The target was methylated-DNA--[protein]-cysteine S-methyltransferase from Pseudomonadota, a repair protein that transfers alkyl groups from damaged DNA onto one of its own cysteines. The site spanned several helices and their neighbouring loops, with aromatic, small and charged side chains lying close together.

The target's sequence was: MHTTIRYAWGQSSLGDFIAARSERGLVMFEFSDRRAASLDALRERFANADIVEDAAGLGGTVAKLAGLIDHPEQDIDLPLDLHGSDYEQRVWEALRAIPAGKTTSYGDIAAKLGNPREAREVAEACAANTIAILVPCHRVVKKDGSLSGYRWGFTRKRTLLSREQKAVAFELA

The starting design was a minibinder of 73 residues: FPPLSPKDQRLQSIREKERARFKSVAQMESHLAELRDLLAVLDPDNYDDLIGILLLKFMIRELKMEIRKAKAQ

Here is the predicted structure of the unmutated complex.
């Protein structure tokens, strides 16, 4: 199968990002501190695809994602094209069930998926996530409630969680 | 949120340095040494260290590639 992956760069309140999509949907949305590294990662992950920069074609997608960074609790209409092992995809789907403003632990997700002893494998799947916010690995924290690591840094994780908690608190008031 | 552990505070600090643009190969090599030092103190059998280990390994690999590219110029 011949696949074209289109990508574009965006800017946001939490820094620059790369967005990439196939014909089926978004395949990558990652904060990017170094463009060359992000592009290398995209090419490595989709080595058999044609990788094409398309700033104009992805302008609407980039705008939606920049807005999502400011309002991570909001539901946006972007199809996802998830690429990973069967287990990784099960974890990512479980992550998508975590409501904005809530957090859970790796162990709780492992238990939800049927094996509470698999917290390590859940953490590995979270680290493999290529779609920030929409696959909300930032909502997974340590069992004591403290922040665990985040692919794109603790500052971004803390800010996203704070934005979600403030938005939900305002809606409930 | 509870405060970050000392290891996680150090990872945060190192990652913030990486967001700044490196100005020389020497600066890159100094940063690489910091990444390796932190990785060496993390425990692969501790779930709290797992994400940090995975991130550090990725960061080390990418920085080694950047150093190789810069030395080839």
């Amino acid at each position: 199968m011949h696949t074209t992956i289109r990508y574009a760069w965006g800017q946001s309140s939490l820094g620059d990002f790369i967005a990439a999509r196939s014909e089926r949907g978004l395949v990558m949305f990652e904060f990017s501190d170094r463009r060359a590294a992000s592009l290398d990662a995209l090419r490595e992950r989709f080595a058999n695809a044609d990788i094409v920069e398309d700033a104009a074609g992805l302008g609407g997608t980039v705008a939606k994602l920049a807005g999502l960074i400011d309002h991570p609790e909001q539901d946006i209409d972007l199809p996802l094209d998830l690429h990973g092992s069967d287990y990784e995809q099960r974890v990512w789907e479980a992550l998508r069930a975590i409501p904005a403003g809530k957090t859970t632990s790796y162990g709780d997700i492992a238990a939800k998926l049927g094996n509470p002893r698999e917290a390590r494998e859940v953490a590995e799947a979270c680290a493999a996530n290529t779609i920030a916010i929409l696959v909300p690995c930032h909502r997974v924290v340590k069992k004591d409630g403290s922040l665990s690591g985040y692919r794109w840094g603790f500052t971004r994780k803390r800010t996203l969680l704070s934005r979600e908690q403030k938005a939900v608190a305002f809606e409930l008031a | 949120f509870p405060p970050l552990s000392p290891k996680d505070q150090r990872l945060q600090s190192i990652r913030e340095k990486e967001r700044a643009r490196f100005k020389s190969v020497a600066q890159m090599e100094s940063h690489l040494a910091e990444l390796r030092d932190l990785l060496a103190v993390l425990d692969p059998d501790n779930y709290d260290d797992l994400i940090g280990i995975l991130l550090l390994k990725f960061m080390i690999r990418e920085l080694k590639m950047e150093i190789r590219k810069a030395k080839a110029q």

All structures and effects on binding were computed rather than measured. Each mutant was made from the best binder so far, the incumbent, and compared with it.

Under Asp8Leu, predicted binding to the target was far worse. Asp8, in the binder's first helix, had formed a salt bridge with target Lys142 while resting against target Phe154. The mutant could not be placed reliably, so its contacts were unknown. Leucine carries no charge, however, and losing the ion pair was a plausible cause. The starting design remained the incumbent.

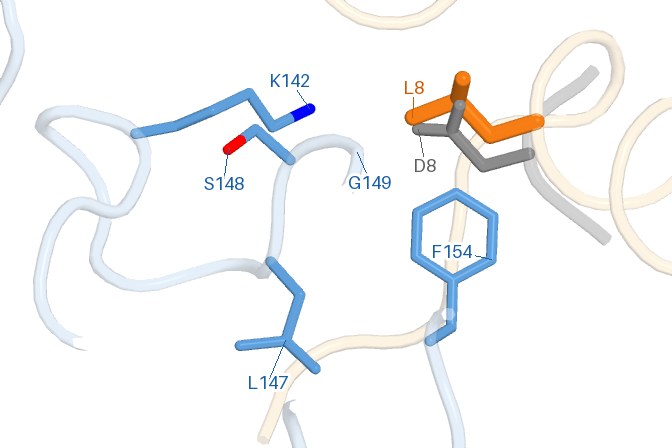
Asp8Leu is shown near target Lys142 and Phe154, with the old side chain gray, the new one orange and target residues blue. These views use one predicted model apiece and draw its polar contacts as dashes; the description keeps to bonds found in a majority of the models.

Together, Glu16Asp and Ile51Phe rendered the binder less sticky toward the target in the model. Glu16, in the first helix, had only grazed target Thr155, whereas Ile51, in the third, had nestled against target Ala123, Ala127 and Gly149. No dependable arrangement emerged for the mutant. A rigid ring may have fitted those small residues poorly, but neither substitution was tested alone, and both were dropped.

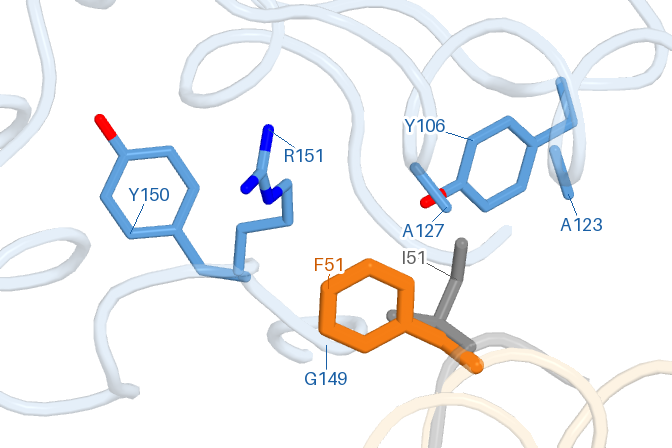
Ile51Phe is shown with target Tyr106, Ala123, Ala127 and Gly149.

Predicted engagement of the target by the Arg19Gln mutant persisted essentially unchanged. Arg19, in the first helix, had made a salt bridge with target Asp33, but also lay near the positive charge of target Arg156. Glutamine only brushed that aspartate. Removing an attraction and a repulsion together may have balanced out, and the incumbent kept its arginine.

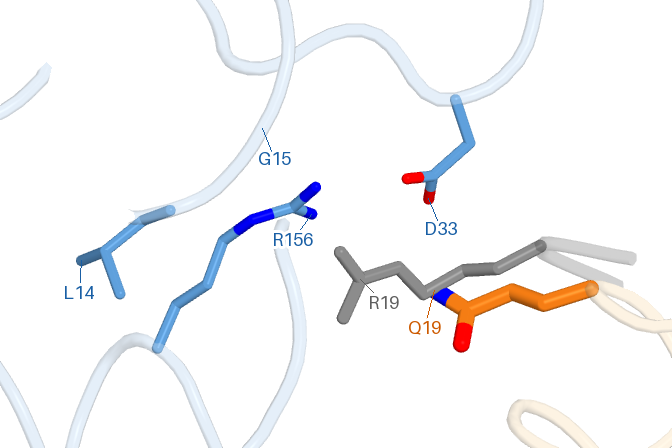
Arg19Gln is shown with target Asp33 and Arg156.

For the mutant combining Gln12Tyr and Arg15Trp, computed affinity declined sharply. In the first helix, Gln12 had leaned on target Phe154 and hydrogen-bonded to target Thr155. Arg15 had bonded to the backbone of target Arg151 and lain against target Trp152 and Gly153. The mutant's position on the target was uncertain. Two large rings may have crowded this stretch, although the blame could not be divided between them. Neither was retained.

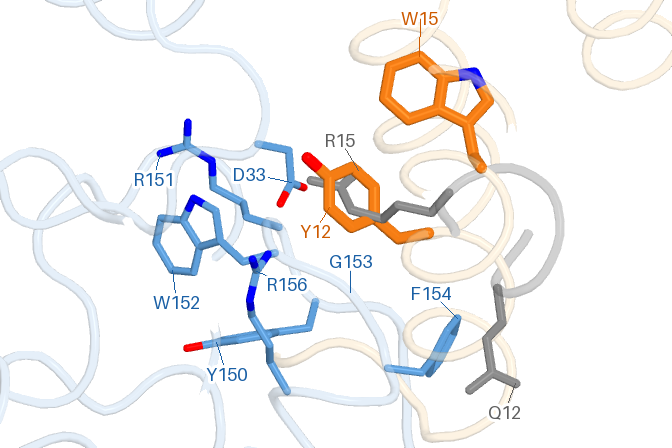
Gln12Tyr and Arg15Trp are laid onto the earlier design's pose, beside target Arg151, Trp152, Gly153 and Phe154.

With Phe22Glu and Leu55Gln, modelled binding was worse. Phe22, in a binder loop, had made no consistent contact with the target, and Leu55, in the third helix, had only skimmed target Tyr150 and Arg151. These sparse contacts did not explain the loss, and the mutant gave no trustworthy complex to inspect. Replacing two hydrophobic side chains with polar ones might have disturbed the binder's own packing. The incumbent stood.

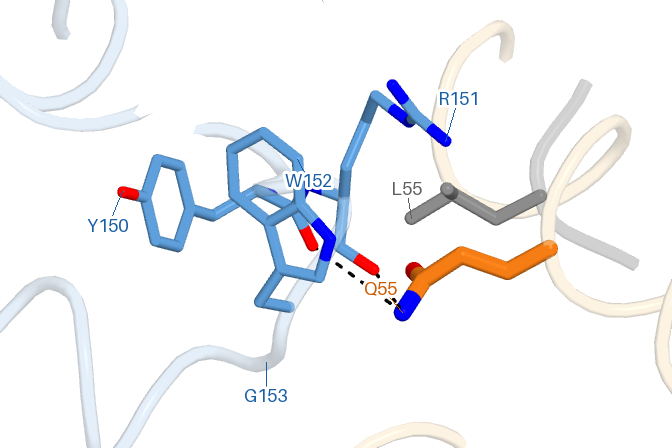
Leu55Gln is shown beside the target loop from Tyr150 to Gly153.

Arg15Gln made the binder far stickier toward the target, according to the prediction. Where arginine had reached from the first helix to the backbone of target Arg151, glutamine hydrogen-bonded to the backbone of target Tyr150. A shorter, neutral amide may have suited this loop because it could bond to the main chain without bringing more positive charge near the target's arginines.

The surrounding interface also shifted. Binder Glu18 gained a backbone hydrogen bond with target Arg34, binder Leu4 met target Leu147, and binder Ile51 exchanged contact with target Ala127 for target Ser148. Meanwhile, binder Gln12 lost its bond to target Thr155, and binder Tyr47 left target Arg120. This mutant became the incumbent.

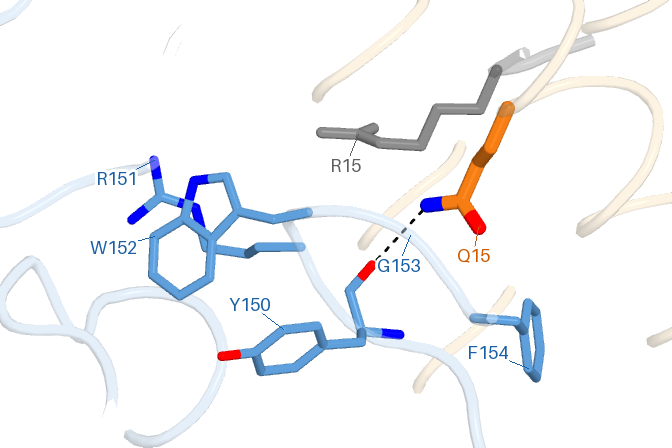
Arg15Gln is shown with target Tyr150, Arg151, Trp152 and Gly153.

Modelled engagement by the Leu54Ala mutant intensified. Both side chains touched target Ala123 and Glu124 from the third helix, so the partners changed only elsewhere. Binder Tyr47 gained contact with target Gly107 and a hydrogen bond to the backbone of target Pro116, while binder Leu50 reached target Ala119. The binder's Pro2, Leu4 and Glu16 lost their links to the target's Gly145, Leu147 and Thr155, respectively. Trimming the side chain perhaps let the third helix settle more comfortably. Leu54Ala joined Arg15Gln in the incumbent.

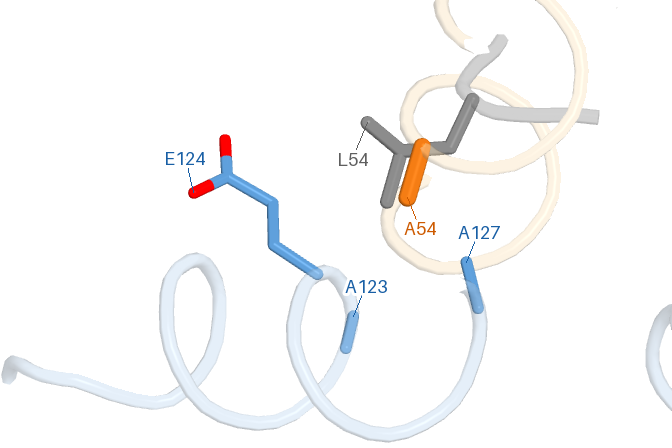
Leu54Ala is shown with target Ala123, Glu124 and Ala127.

Under Lys69Arg, predicted binding was essentially unaffected. Lysine, near the end of the third helix, had formed a salt bridge with target Asp40. Arginine preserved the bridge and also lay against that residue. Either positive side chain apparently served, and lysine stayed.

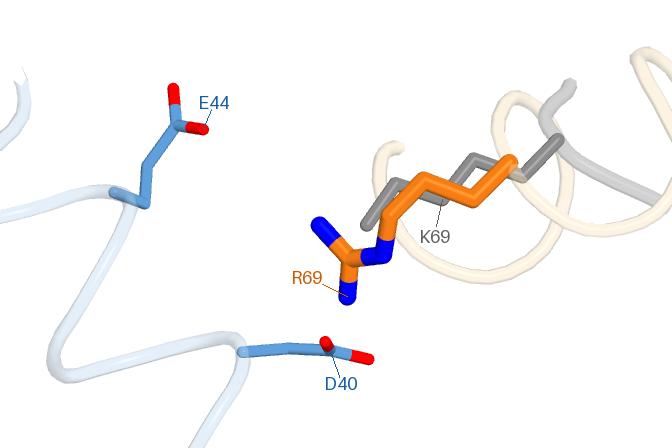
Lys69Arg is shown with target Asp40 and Glu44.

Glu66Gln left the binder about as sticky as before in the model. The third-helix glutamate had paired with target Arg34, whereas glutamine made only glancing contact. Salt bridges can contribute little when water competes for both charges, which may have applied here. The substitution was not carried forward.

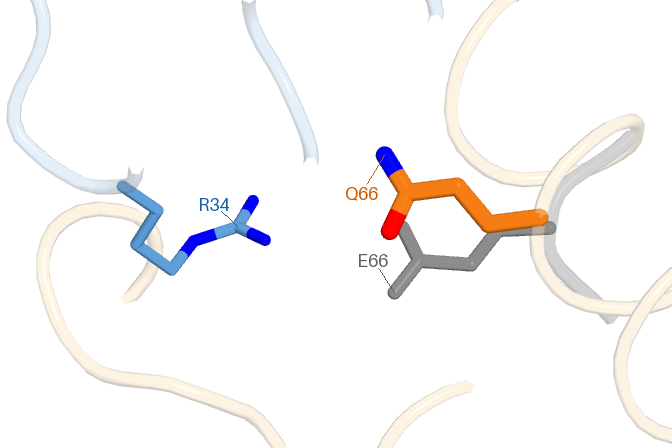
Glu66Gln is shown with target Arg34.

Computed engagement by the Tyr47Ile mutant remained much the same. Tyrosine, early in the third helix, had touched target Gly107 and Ala119 and bonded to the backbone of target Pro116. Isoleucine kept only the alanine contact, and binder Ala54 parted from target Ala123. The tyrosine's extra interactions thus seemed to bring little net benefit, but the incumbent was unchanged.

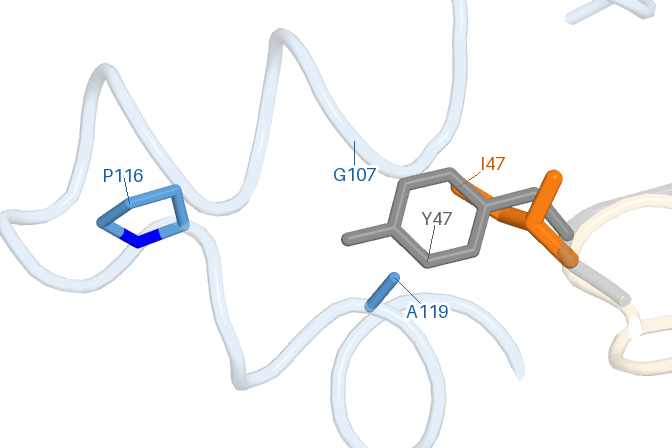
Tyr47Ile is shown with target Gly107, Pro116 and Ala119.

For the Phe58Tyr mutant, predicted affinity held steady. Phenylalanine, midway along the third helix, had covered target Ala127 and Ala128. Tyrosine instead lay against target Arg151 and hydrogen-bonded to it. This looked like an even trade, and it was not adopted.

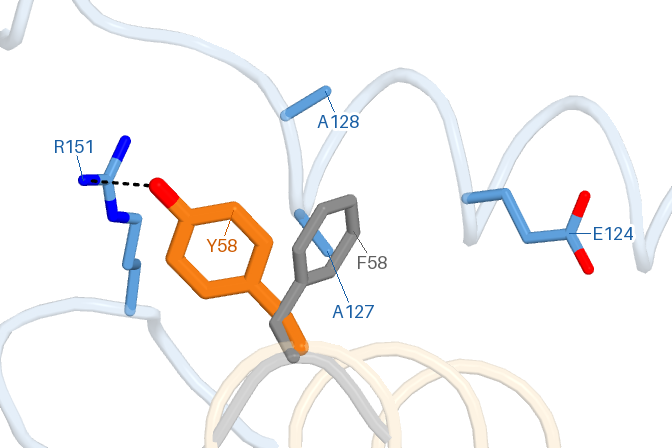
Phe58Tyr is shown with target Ala127, Ala128 and Arg151.

Under Gln12Phe and Phe58Ser together, modelled binding was about the same. In the first helix, phenylalanine rested on target Phe154, as glutamine had. In the third, serine gave up target Ala127 and Ala128 without finding a lasting partner. Binder Glu18 also lost its bond to target Arg34, and binder Ala54 its contact with target Ala123. The substitutions could each have been neutral or could have offset one another. Neither was kept.

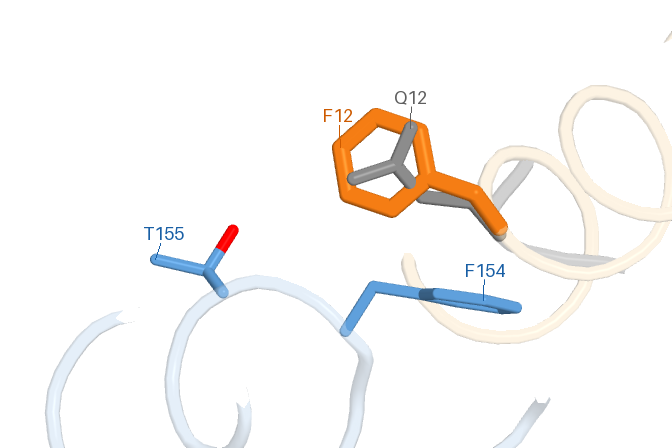
Gln12Phe is shown with target Phe154 and Thr155.

Arg19Trp with Ala54Trp rendered the binder far less sticky in the prediction. Trp19 still touched target Asp33 from the first helix, but could not form the salt bridge. Trp54, in the third, met target Glu124 and Ala127, where alanine had met target Ala123 and Glu124. Among other shifts, binder Tyr47 left target Gly107, binder Leu55 left target Ala127, and binder Glu66 approached the like charge of target Asp40.

Since glutamine had been tolerated at binder position 19, and alanine had outperformed leucine at 54, excess bulk at 54 was a reasonable suspect, though the paired change could not establish that. Both substitutions were discarded.

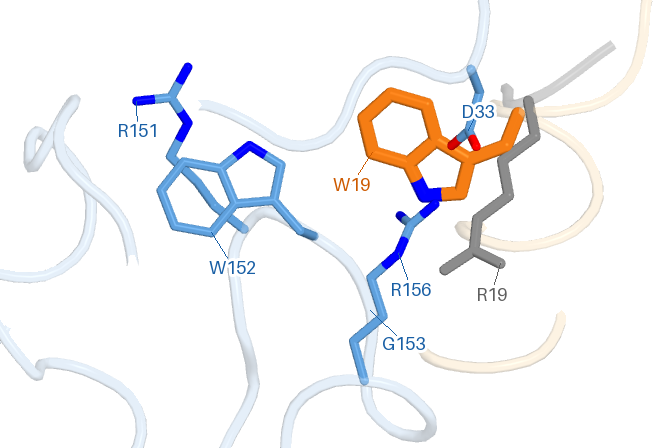
Arg19Trp is shown with target Asp33, Trp152 and Arg156.

Predicted engagement by the mutant carrying Phe1Gln and Leu11Tyr waned. Phe1, in the binder's opening loop, had lain against target Leu147, Arg158 and Leu161, and glutamine merely brushed the arginine. Tyr11 preserved leucine's first-helix contact with target Phe154. Binder Gln15 gained a bond to the backbone of target Arg151, while binder Ala54 lost target Ala123. Lost hydrophobic packing at the terminus seemed the likelier cause, but it was not isolated. The incumbent stayed.

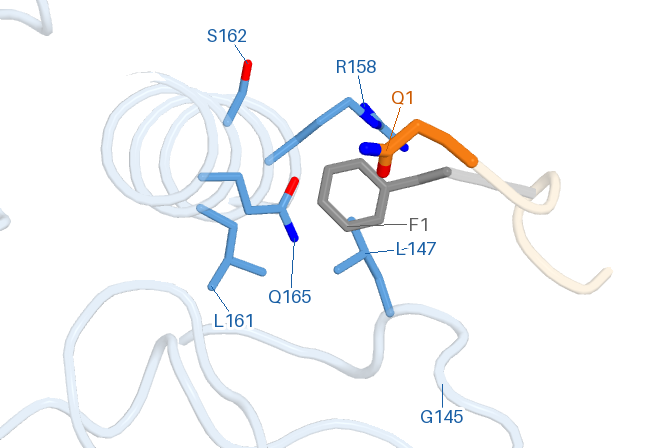
Phe1Gln is shown with target Leu147, Arg158 and Leu161.

For the mutant combining Tyr47Glu and Phe58Arg, computed affinity improved. In place of tyrosine's bond to target Pro116, Glu47 hydrogen-bonded to the backbone of target Tyr106 and Gly107, and it touched target Tyr106 and Ala119. A carboxylate often suits the free backbone amides at the start of a helix, as it may have here. Further along the binder's third helix, Arg58 kept the contacts with target Ala127 and Ala128 and added a bond to the former's backbone, despite lying near the positive target Arg151. Binder Ala54 lost contact with target Ala123. Either substitution or both could have supplied the gain, and both entered the incumbent.

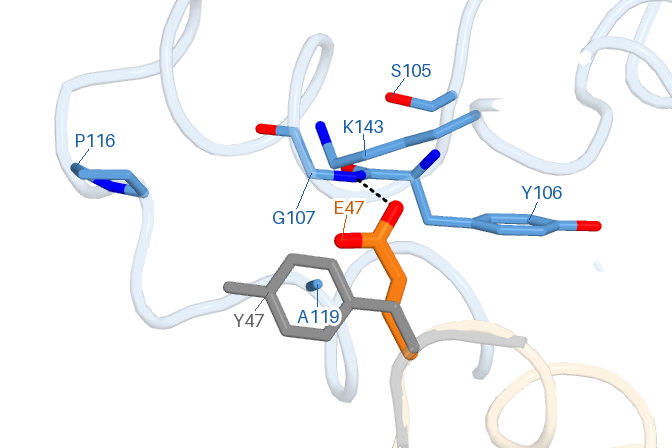
Tyr47Glu is shown with target Tyr106, Gly107, Pro116 and Ala119.

Under Leu50Phe, predicted binding was largely unaffected. Both side chains rested on target Ala119 and Arg120 from the third helix. Binder Asp45 gained a salt bridge with target Arg120, while binder Glu47 lost its bond to the backbone of target Tyr106. These changes may have cancelled, and leucine was retained.

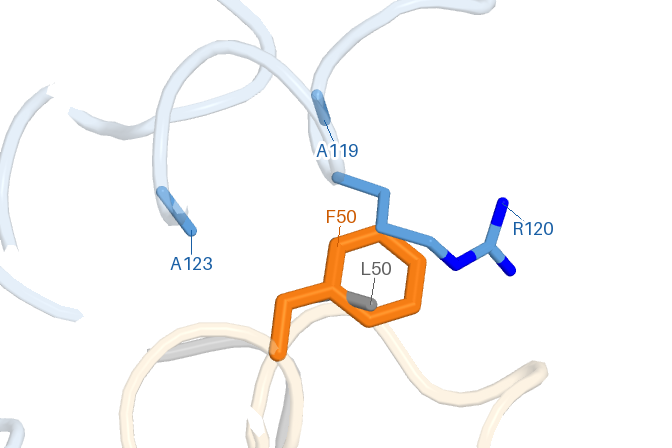
Leu50Phe is shown with target Ala119, Arg120 and Ala123.

The best design overall therefore carried Arg15Gln, Tyr47Glu, Leu54Ala and Phe58Arg. Its predicted binding was far better than the starting design's, and its interface was modelled with confidence.

Its sequence was: FPPLSPKDQRLQSIQEKERARFKSVAQMESHLAELRDLLAVLDPDNEDDLIGIALLKRMIRELKMEIRKAKAQ

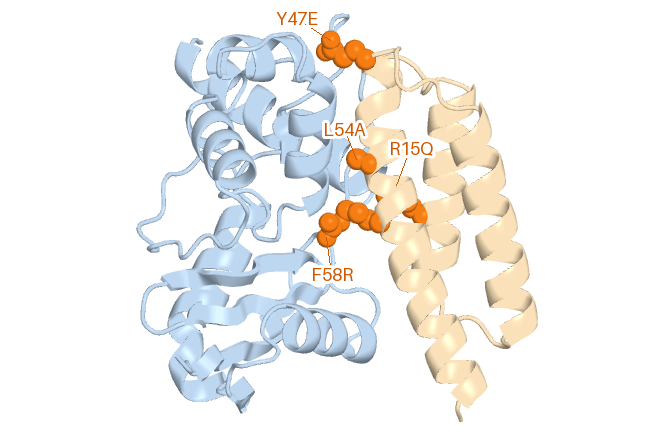
The whole final complex is shown with the target pale blue, the binder pale orange and the side chains that differ from the start as orange spheres.

What, then, did this target want from a binder? Along the binder's opening loop and first helix, the predictions favored aspartate at 8, facing target Lys142, and glutamine at 15, bonding to the backbone of target Tyr150. Binder positions 4, 8, 11 and 12 gathered around target Phe154, and a paired change suggested keeping a hydrophobic ring at 1 for target Leu147 and Leu161.

Along the third helix, they favored a small side chain at 54, with glutamate at 47 and arginine at 58 as a pair that bonded to the target's backbone. Aliphatic residues at 51 and 55 covered target Ala127 and Gly149, although their replacements were tested only alongside other changes. The charges at binder positions 19 and 66 each seemed dispensable, while 50 and 69 accepted chemically similar replacements.

The predictions argued against leucine at binder position 8 and, less certainly, against large rings at 15, 51 and 54. Broadly, they favored compact side chains against the target's alanine-rich helix and polar groups placed to meet its exposed backbone.